Designing an antibody against Cx9C motif-containing protein 4

Our target is the mitochondrial Cx9C motif-containing protein 4 of Microbotryum, with this sequence: MAVSDNPPCQSEACAIQDCLMAKNYQETQCQDVIDRLYQCCEKMIKQNGTSTACPKPSVVDRKLREIKERK

We start from this antibody Fv, its heavy chain (HC) and light chain (LC) each numbered sequentially: VH: EVQLVESGGGLVQPKGSLKLSCAASGFTFDDYSMNWVRQAPGKGLEWVARILSESFLYVTYYADSVKDRFTISRDDSQSMLYLQMNNLKTEDTAMYYCVRYLFDYWGQGTSVTVSS VL: DIQMTQSPASLSASVGETVTITCRASGNIEGYLAWFQQKQGKSPQLLVYNANNLADGVPSRFSGSGSGTQYSLKINSLQPEDFGSYYCQHLFGKEHTFGGGTKLEIK

The two are predicted to dock like this:
């Protein structure tokens, strides 16, 4: 889904701003939507894509490790 | 131990510019939203600006009193926070603090004086 | 943005007394409120977060309470090191506005 956005993963990036607004800018309440962005960015990187909606690949790799350690 | 060390303060004339820096150490800087807070001599604390982490796409927020004159930025590779201050006014005279989200660690501050 | 009205602006008290400082928000801040202590010539230090949680290393004689628009910081059995300035701050929304402060002086 999101890797087909233009730019890829834009829907997940937009969801972060929506979450901040809905949660009165409480950053800790938006972890799930951030995790979804990083999961989308992983898929994009595995498909050799790039996106301005995604952090650098090294940050994506670190954050995905952190997500897996939580679960 | 968490350390935040501000620098770049000084004496500047009205309408001048100044760029403040904050060197961070002792924590994973990339993971934290960062703030600037100021305190005019003998006055209370005033929140100035916030920049979110890369996970929140580096979004910035400003107090109305500094909007369009100040720019908060960060360099995660060097663990640095910045405040570019343009079109300075005498009411911008204050101690400027670098502050970690959720305001749990504060630097020692750097002094800015805006005077003719 | 939500405005914070802190009272009293100054307070004189003796060692051993109990004091209470209050903050009123112009709208519901849902408990997203912090308290800070600032000693003369020093940076502020976090005392209380989320209205009623003590920050690490803060003595138990400090306590925060409140909800909605009304919040308080209580200092039991005042010690000499407690004199200084105190600030509340809401963390609700985009702007994280401070109260006007309370100067706590030795009587």
């Amino acid at each position: 889904m999101a890797v087909s956005d233009n730019p890829p993963c834009q829907s997940e990036a937009c969801a972060i701003q929506d979450c901040l607004m809905a949660k009165n800018y409480q950053e800790t309440q938006c972890q799930d939507v951030i995790d979804r962005l990083y999961q989308c960015c992983e898929k994009m990187i595995k498909q050799n894509g790039t996106s301005t909606a995604c952090p650098k690949p090294s940050v994506v790799d670190r954050k995905l490790r952190e997500i897996k350690e939580r679960k | 131990e968490v350390q935040l060390v501000e620098s770049g303060g000084g004496l500047v004339q009205p309408k001048g510019s100044l760029k403040l820096s904050c060197a961070a150490s002792g924590f994973t800087f990339d993971d934290y939203s960062m703030n600037w807070v100021r305190q005019a001599p003998g006055k209370g604390l005033e929140w100035v600006a916030r920049i979110l982490s890369e996970s929140f796409l580096y979004v910035t927020y400003y107090a109305d009193s500094v909007k369009d004159r100040f720019t908060i930025s960060r360099d995660d590779s060097q663990s640095m926070l910045y405040l570019q201050m343009n079109n300075l006014k005498t009411e911008d005279t204050a101690m400027y603090y670098c502050v970690r989200y959720l305001f749990d660690y504060w630097g020692q501050g750097t002094s800015v004086t805006v005077s003719s | 943005d939500i405005q914070m009205t802190q009272s009293p602006a100054s307070l004189s008290a003796s060692v051993g007394e109990t004091v209470t400082i209050t903050c009123r928000a112009s709208g519901n801040i849902e408990g997203y409120l912090a308290w800070f202590q600032q000693k003369q010539g020093k940076s502020p230090q976090l005392l209380v977060y989320n209205a009623n949680n003590l920050a690490d290393g803060v003595p138990s004689r400090f306590s925060g309470s409140g909800s909605g628009t009304q919040y308080s910081l209580k200092i039991n059995s005042l010690q000499p090191e407690d004199f200084g300035s105190y600030y509340c701050q809401h963390l609700f929304g985009k702007e994280h506005t401070f109260g006007g402060g309370t100067k706590l002086e030795i009587k």

Nothing here is measured: the structures are computed, and every effect on binding is a judgment drawn from how a prediction model rates the interface.

We begin with valine in place of HC Glu54, which rests on the target's Pro55, and glycine in place of HC Phe56, which lies against the target's Ile16, Leu20, Glu27, Cys30 and Ile34. The variant scores above the starting design, and both edits carry forward. Val54 reaches the target's Val59 as well as Pro55, while Gly56 only grazes Gln17. Matching a nonpolar side chain to a nonpolar patch may outweigh the loss of the ring, though the edits are not tested separately.

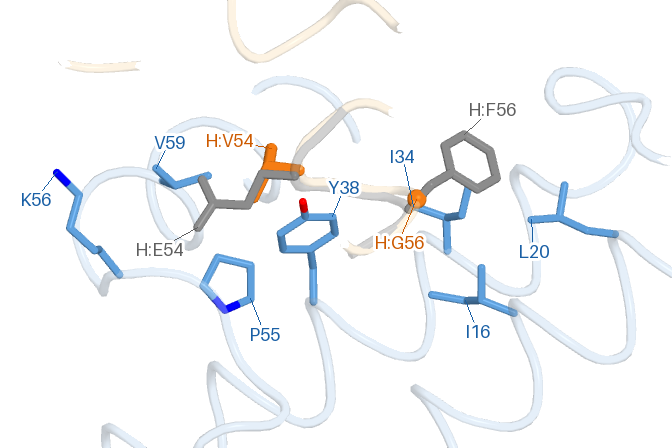
HC Val54 and Gly56 with target Ile16, Leu20, Ile34, Pro55 and Val59, showing old side chains in gray, new ones in orange and target residues in blue. These views use one predicted model apiece and draw its polar contacts as dashes; the discussion ignores those that don't recur across predictions.

Next, glutamate goes in place of HC Val54, on the target's Pro55 and Val59, and aspartate in place of HC Ser55, which touches Ile34 and hydrogen-bonds to Tyr38. This scores far below the best design so far. Asp55 keeps those partners and adds a salt bridge to Lys63, but Glu54 loses Val59. A charge on that nonpolar patch, or two acids side by side, could be the cost.

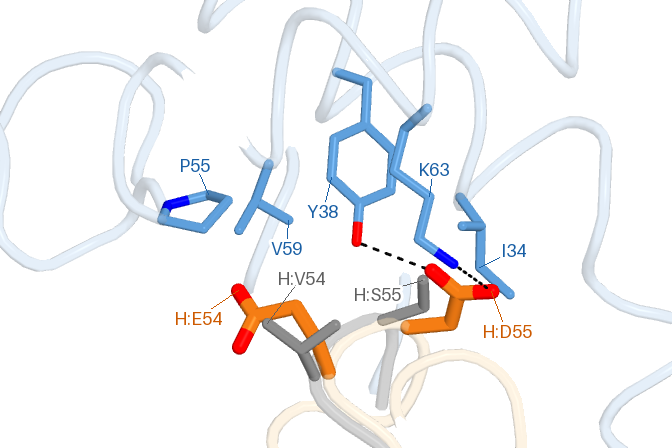
HC Glu54 and Asp55 with target Ile34, Tyr38, Pro55, Val59 and Lys63.

Now pair glutamate in place of HC Val54 with tyrosine in place of HC Gly56, which just brushes the target's Gln17. The variant underperforms badly in silico. Tyr56 fills the site the phenylalanine occupied and adds hydrogen bonds, but Glu54 again loses Val59, and HC Leu57 leaves the target's Ala13. Glu54 is common to both setbacks, which makes it a suspect.

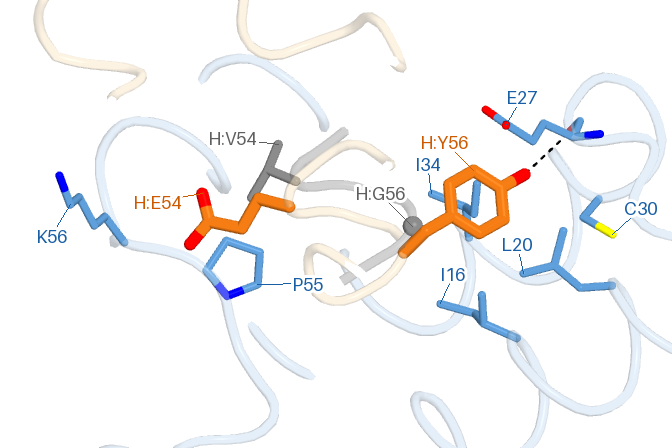
HC Glu54 and Tyr56 with target Ile16, Leu20, Glu27, Ile34 and Pro55.

Consider valine in place of HC Leu57, which touches the target's Ala13, and phenylalanine in place of LC Leu91, whose backbone hydrogen-bonds to the target's Gln26. These edits are expected to reduce affinity sharply. Val57 shifts to Ile16, Phe91 keeps the backbone bond, and HC Tyr101 comes off the target's Glu27. Valine may be too short, or the new ring may disturb neighboring loops.

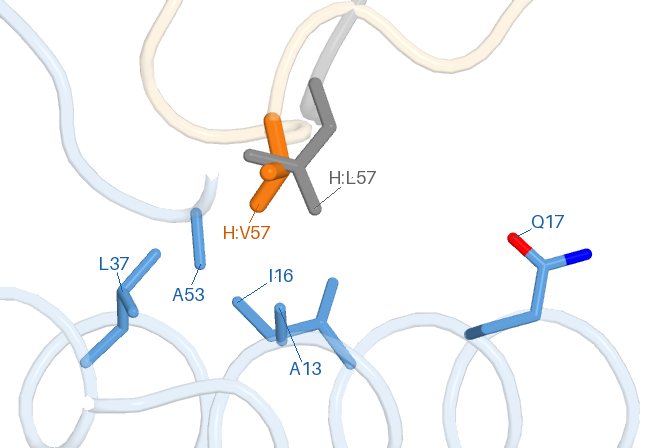
HC Val57 with target Ala13, Ile16, Gln17 and Leu37.

Here we have proline in place of HC Asp30, which forms a salt bridge with the target's Arg62, and tyrosine in place of HC Leu52, which rests against the target's Glu27. The result scores well below the best design so far. Tyr52 gains Leu20 and a hydrogen bond to the Tyr25 backbone, but Pro30 hardly reaches Arg62, and HC Tyr101 loses Glu27. The new contacts apparently cannot offset the lost charge pair or a stiffened loop.

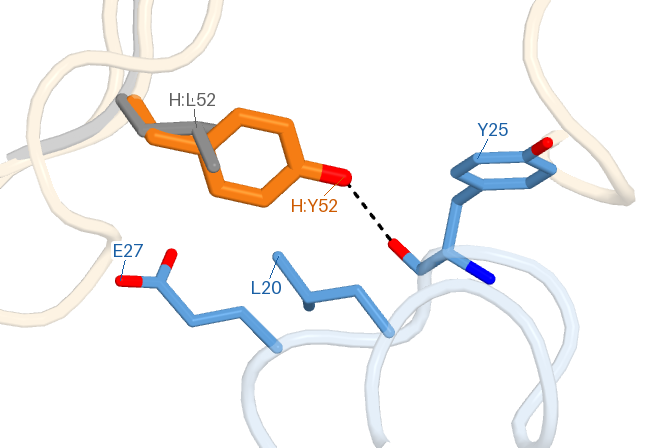
HC Tyr52 with target Leu20, Tyr25 and Glu27.

Another variant puts isoleucine in place of HC Asp30, the partner of Arg62, and glutamine in place of HC Ser33, which hydrogen-bonds to the target's Glu27. It underperforms in silico. Gln33 keeps that bond, and HC Ser53 and Gly56 add others to Glu27, although HC Tyr101 loses touch with it. Ile30 only skims the target's Val59 and Arg62, so the missing salt bridge is a plausible cause.

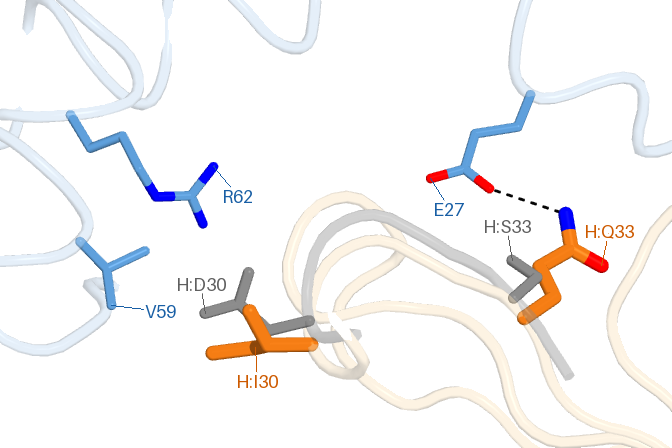
HC Ile30 and Gln33 with target Glu27, Val59 and Arg62.

Take glutamate in place of HC Asp30, proline in place of HC Leu52 and tryptophan in place of LC Leu91, positions that meet the target's Arg62, Glu27 and Gln26 respectively. The variant scores far below the best design so far. No reliable binding arrangement emerges, so contacts cannot explain this. Proline and bulky tryptophan could each distort a loop.

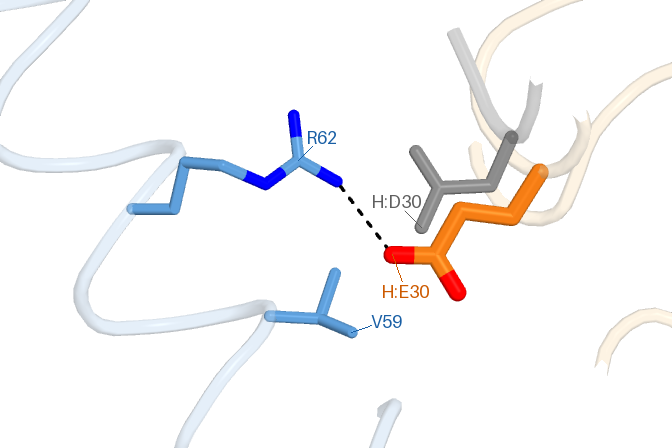
HC Glu30 with target Val59 and Arg62.

We turn to glutamate in place of HC Asp31, which bridges the target's Arg62 and Lys63 near Glu66. With it come isoleucine in place of LC Tyr32, which contacts the target's Gln26 and Gln29, and arginine in place of LC Phe92, which lies on its Asn24. Predicted affinity drops steeply. The complex is too uncertain to read, and we cannot divide the blame among the edits.

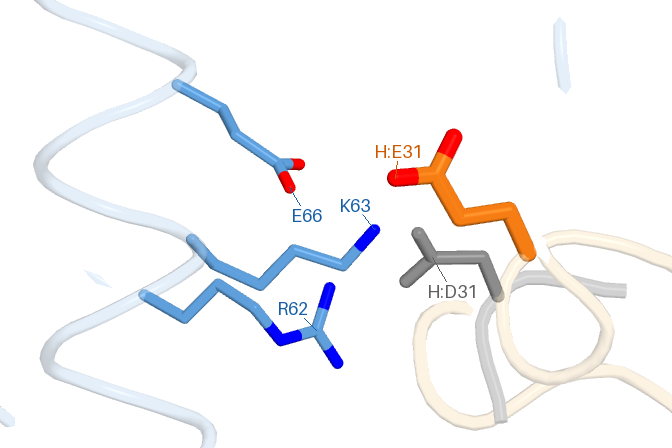
HC Glu31 with target Arg62, Lys63 and Glu66.

What about asparagine in place of HC Asp30 and threonine in place of HC Ser33, the partners of the target's Arg62 and Glu27? The pair is expected to reduce affinity. Thr33 keeps its hydrogen bond, Asn30 offers Arg62 only a neutral hydrogen bond, and HC Tyr101 loses Glu27. Since asparagine has nearly the shape of aspartate, this hints that charge matters at position 30.

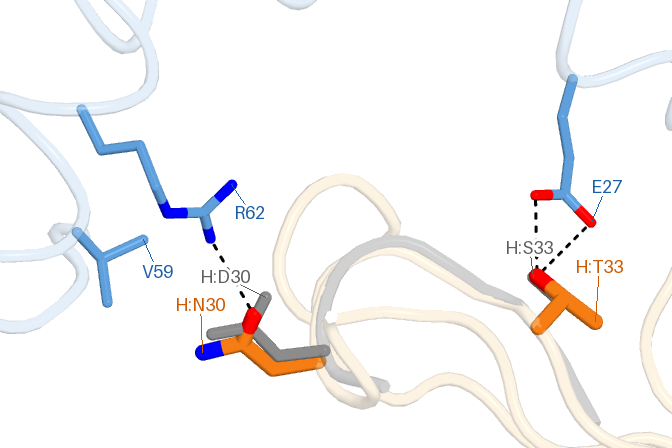
HC Asn30 and Thr33 with target Glu27, Val59 and Arg62.

Now aspartate goes in place of HC Arg50, which forms a salt bridge with the target's Glu27, and tyrosine in place of HC Val54, on Pro55 and Val59. This underperforms by a wide margin in silico. Tyr54 trades Val59 for the target's Tyr38 and Cys54 and bonds to the backbone of Ala53 and Cys54. Asp50 makes no lasting contact, and HC Tyr101 leaves Glu27. Reversing the charge opposite that glutamate is probably costly.

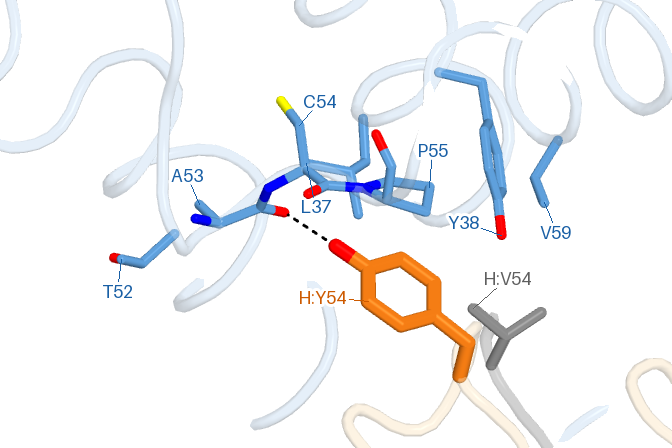
HC Tyr54 with target Tyr38, Ala53, Cys54, Pro55 and Val59.

The next variant has arginine in place of HC Leu52, phenylalanine in place of HC Leu57 and phenylalanine in place of HC Tyr101. Leu57 touches the target's Ala13, and the other two flank its Glu27. It scores far below the best design so far. Arginine might seem a natural partner for Glu27, but the model finds no trustworthy placement, leaving the cause open.

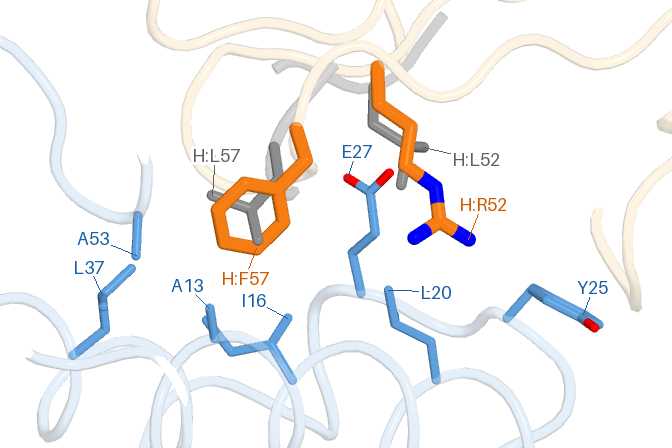
HC Arg52 and Phe57 with target Ala13, Ile16, Leu20 and Glu27.

Try serine in place of HC Thr28, which grazes the target's Arg62, and glutamate in place of HC Asp31, which pairs with both Arg62 and Lys63. The expected loss of affinity is large. Ser28 makes no consistent contact, and Glu31 keeps Arg62 but loses Lys63 while staying near the like-charged Glu66. The longer side chain may fit this cluster of charges poorly.

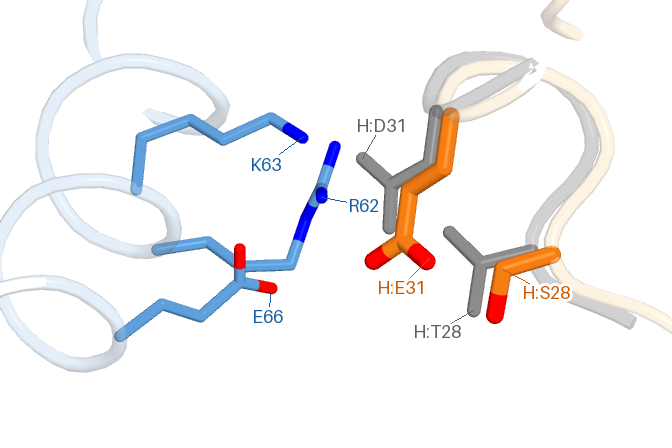
HC Ser28 and Glu31 with target Arg62, Lys63 and Glu66.

Then comes aspartate in place of HC Ser55, beside the target's Ile34 and Tyr38, with arginine in place of LC Leu91, whose backbone bonds to Gln26. The variant outperforms the best design so far in silico, and both edits are kept. Asp55 retains the serine's contacts and adds a salt bridge to Lys63, Arg91 keeps the backbone bond, and HC Leu57 gains the target's Leu37. The bridge may well help, and the earlier setback with Asp55 now seems more likely to involve Glu54.

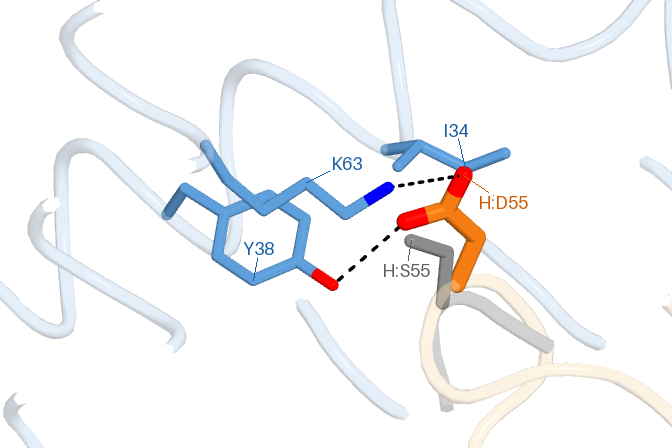
HC Asp55 with target Ile34, Tyr38 and Lys63.

From there, serine goes in place of HC Asp55, the partner of Lys63. Tyrosine goes in place of LC Phe92, which lies on the target's Asn24, and serine in place of LC Gly93, which bonds to Asn24 backbone to backbone. This scores below the best design so far. Tyr92 adds a hydrogen bond to Asn24, but Ser93 loses the backbone bond and Ser55 the salt bridge. That fits a useful role for Asp55, without isolating it.

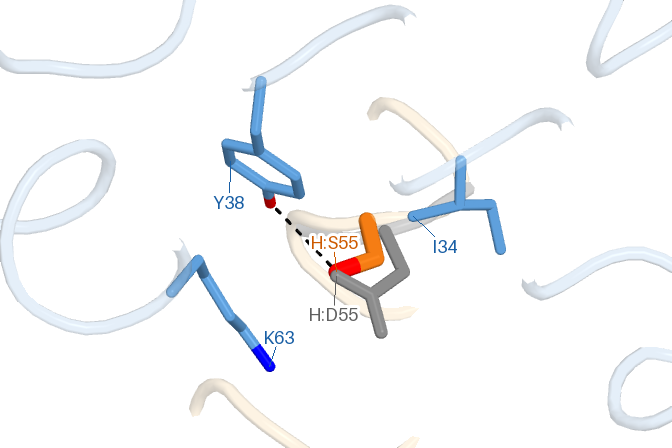
HC Ser55 with target Ile34, Tyr38 and Lys63.

Consider glutamate in place of HC Asp30 and asparagine in place of HC Asp31, the acids facing the target's Arg62 and Lys63. Predicted affinity is essentially unchanged, and we keep the aspartates. Glu30 preserves the bridge to Arg62, though near Glu66. Asn31 gives up its salt bridges but hydrogen-bonds to Lys63 and Glu66, so relief from repulsion may balance the lost attraction.

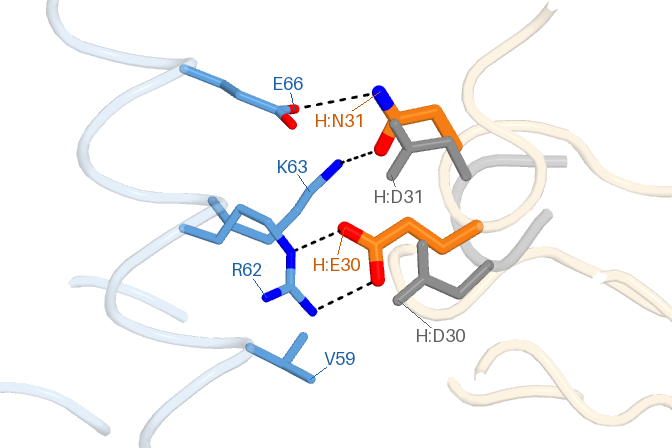
HC Glu30 and Asn31 with target Arg62, Lys63 and Glu66.

Now we put phenylalanine in place of HC Gly56, whose backbone bonds to the target's Gln17; leucine in place of LC Gly93, bonded to Asn24; and lysine in place of LC His96, which has no regular target contact. The combination is expected to enhance affinity, and all three carry forward. Phe56 again covers Ile16, Leu20, Glu27, Cys30 and Ile34. HC Arg50 and Leu52 engage Glu27 as HC Tyr101 leaves it, and HC Leu57 reaches the target's Pro55. Leu93 loses the backbone bond and, like Lys96, touches the target only lightly, so refilling the hydrophobic site is the likeliest explanation.

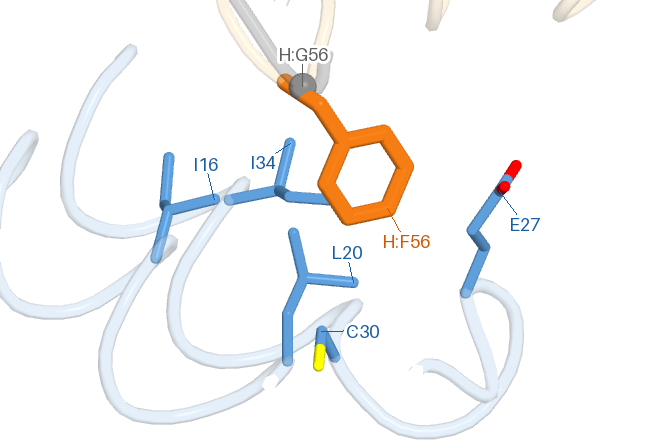
HC Phe56 with target Ile16, Leu20, Glu27, Cys30 and Ile34.

Take phenylalanine in place of HC Arg50, salt-bridged to the target's Glu27, and asparagine in place of LC Lys94, which lies along its Tyr25. The variant scores far below the best design so far. Asn94 still meets Tyr25, but Phe50 scarcely touches Glu27. HC Tyr101 returns to Glu27, while HC Leu57 loses Ala13 and LC Phe92 loses a backbone bond to Gln26. Once more, Glu27 appears to need its positive partner.

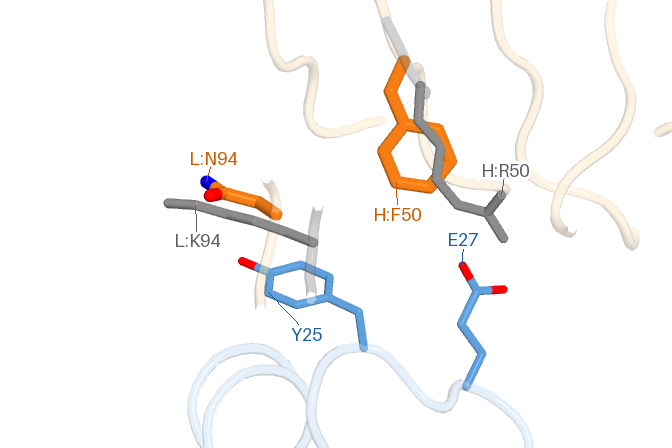
HC Phe50 and LC Asn94 with target Tyr25 and Glu27.

The best design overall differs from the start by HC Val54 and Asp55 and LC Arg91, Leu93 and Lys96. It scores far above the starting design, with a confidently predicted interface, and reads: VH: EVQLVESGGGLVQPKGSLKLSCAASGFTFDDYSMNWVRQAPGKGLEWVARILSVDFLYVTYYADSVKDRFTISRDDSQSMLYLQMNNLKTEDTAMYYCVRYLFDYWGQGTSVTVSS VL: DIQMTQSPASLSASVGETVTITCRASGNIEGYLAWFQQKQGKSPQLLVYNANNLADGVPSRFSGSGSGTQYSLKINSLQPEDFGSYYCQHRFLKEKTFGGGTKLEIK

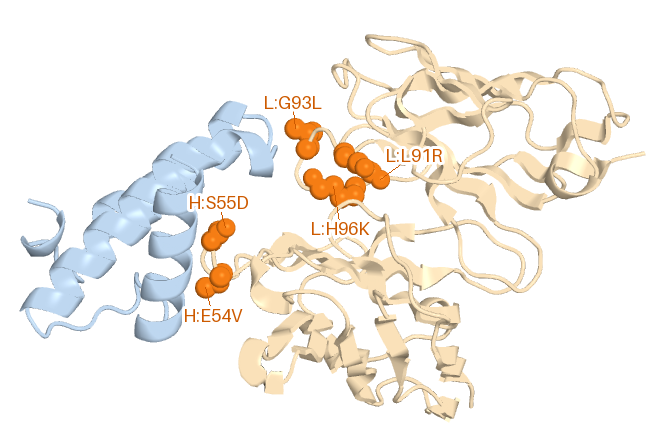
The whole final complex, with the target in pale blue, the binder in pale orange and side chains that differ from the start as orange spheres.

So what does this target want? The predictions favor nonpolar side chains on its hydrophobic surface: phenylalanine at HC 56 against Ile16, Leu20, Cys30 and Ile34, valine at HC 54 on Pro55 and Val59, and leucine at HC 57 by Ala13 and Leu37. They favor matched charges nearby, with HC Arg50 facing the target's Glu27, supported by HC Ser33 and Leu52, and aspartates at HC 30, 31 and 55 facing its Arg62 and Lys63. Glutamate at 30 with asparagine at 31 does about as well. The target's stretch from Asn24 to Gln29 is held by HC Tyr61, LC Tyr32, Phe92 and Lys94, and the backbone of LC Arg91.

Remembering that edits always came in groups, the predictions argue against removing the positive charge at HC 50 or the negative one at HC 30, against glutamate at HC 31 or 54, and against extra hydrogen bonds gained at the price of a salt bridge to Glu27 or of the acid at HC 30.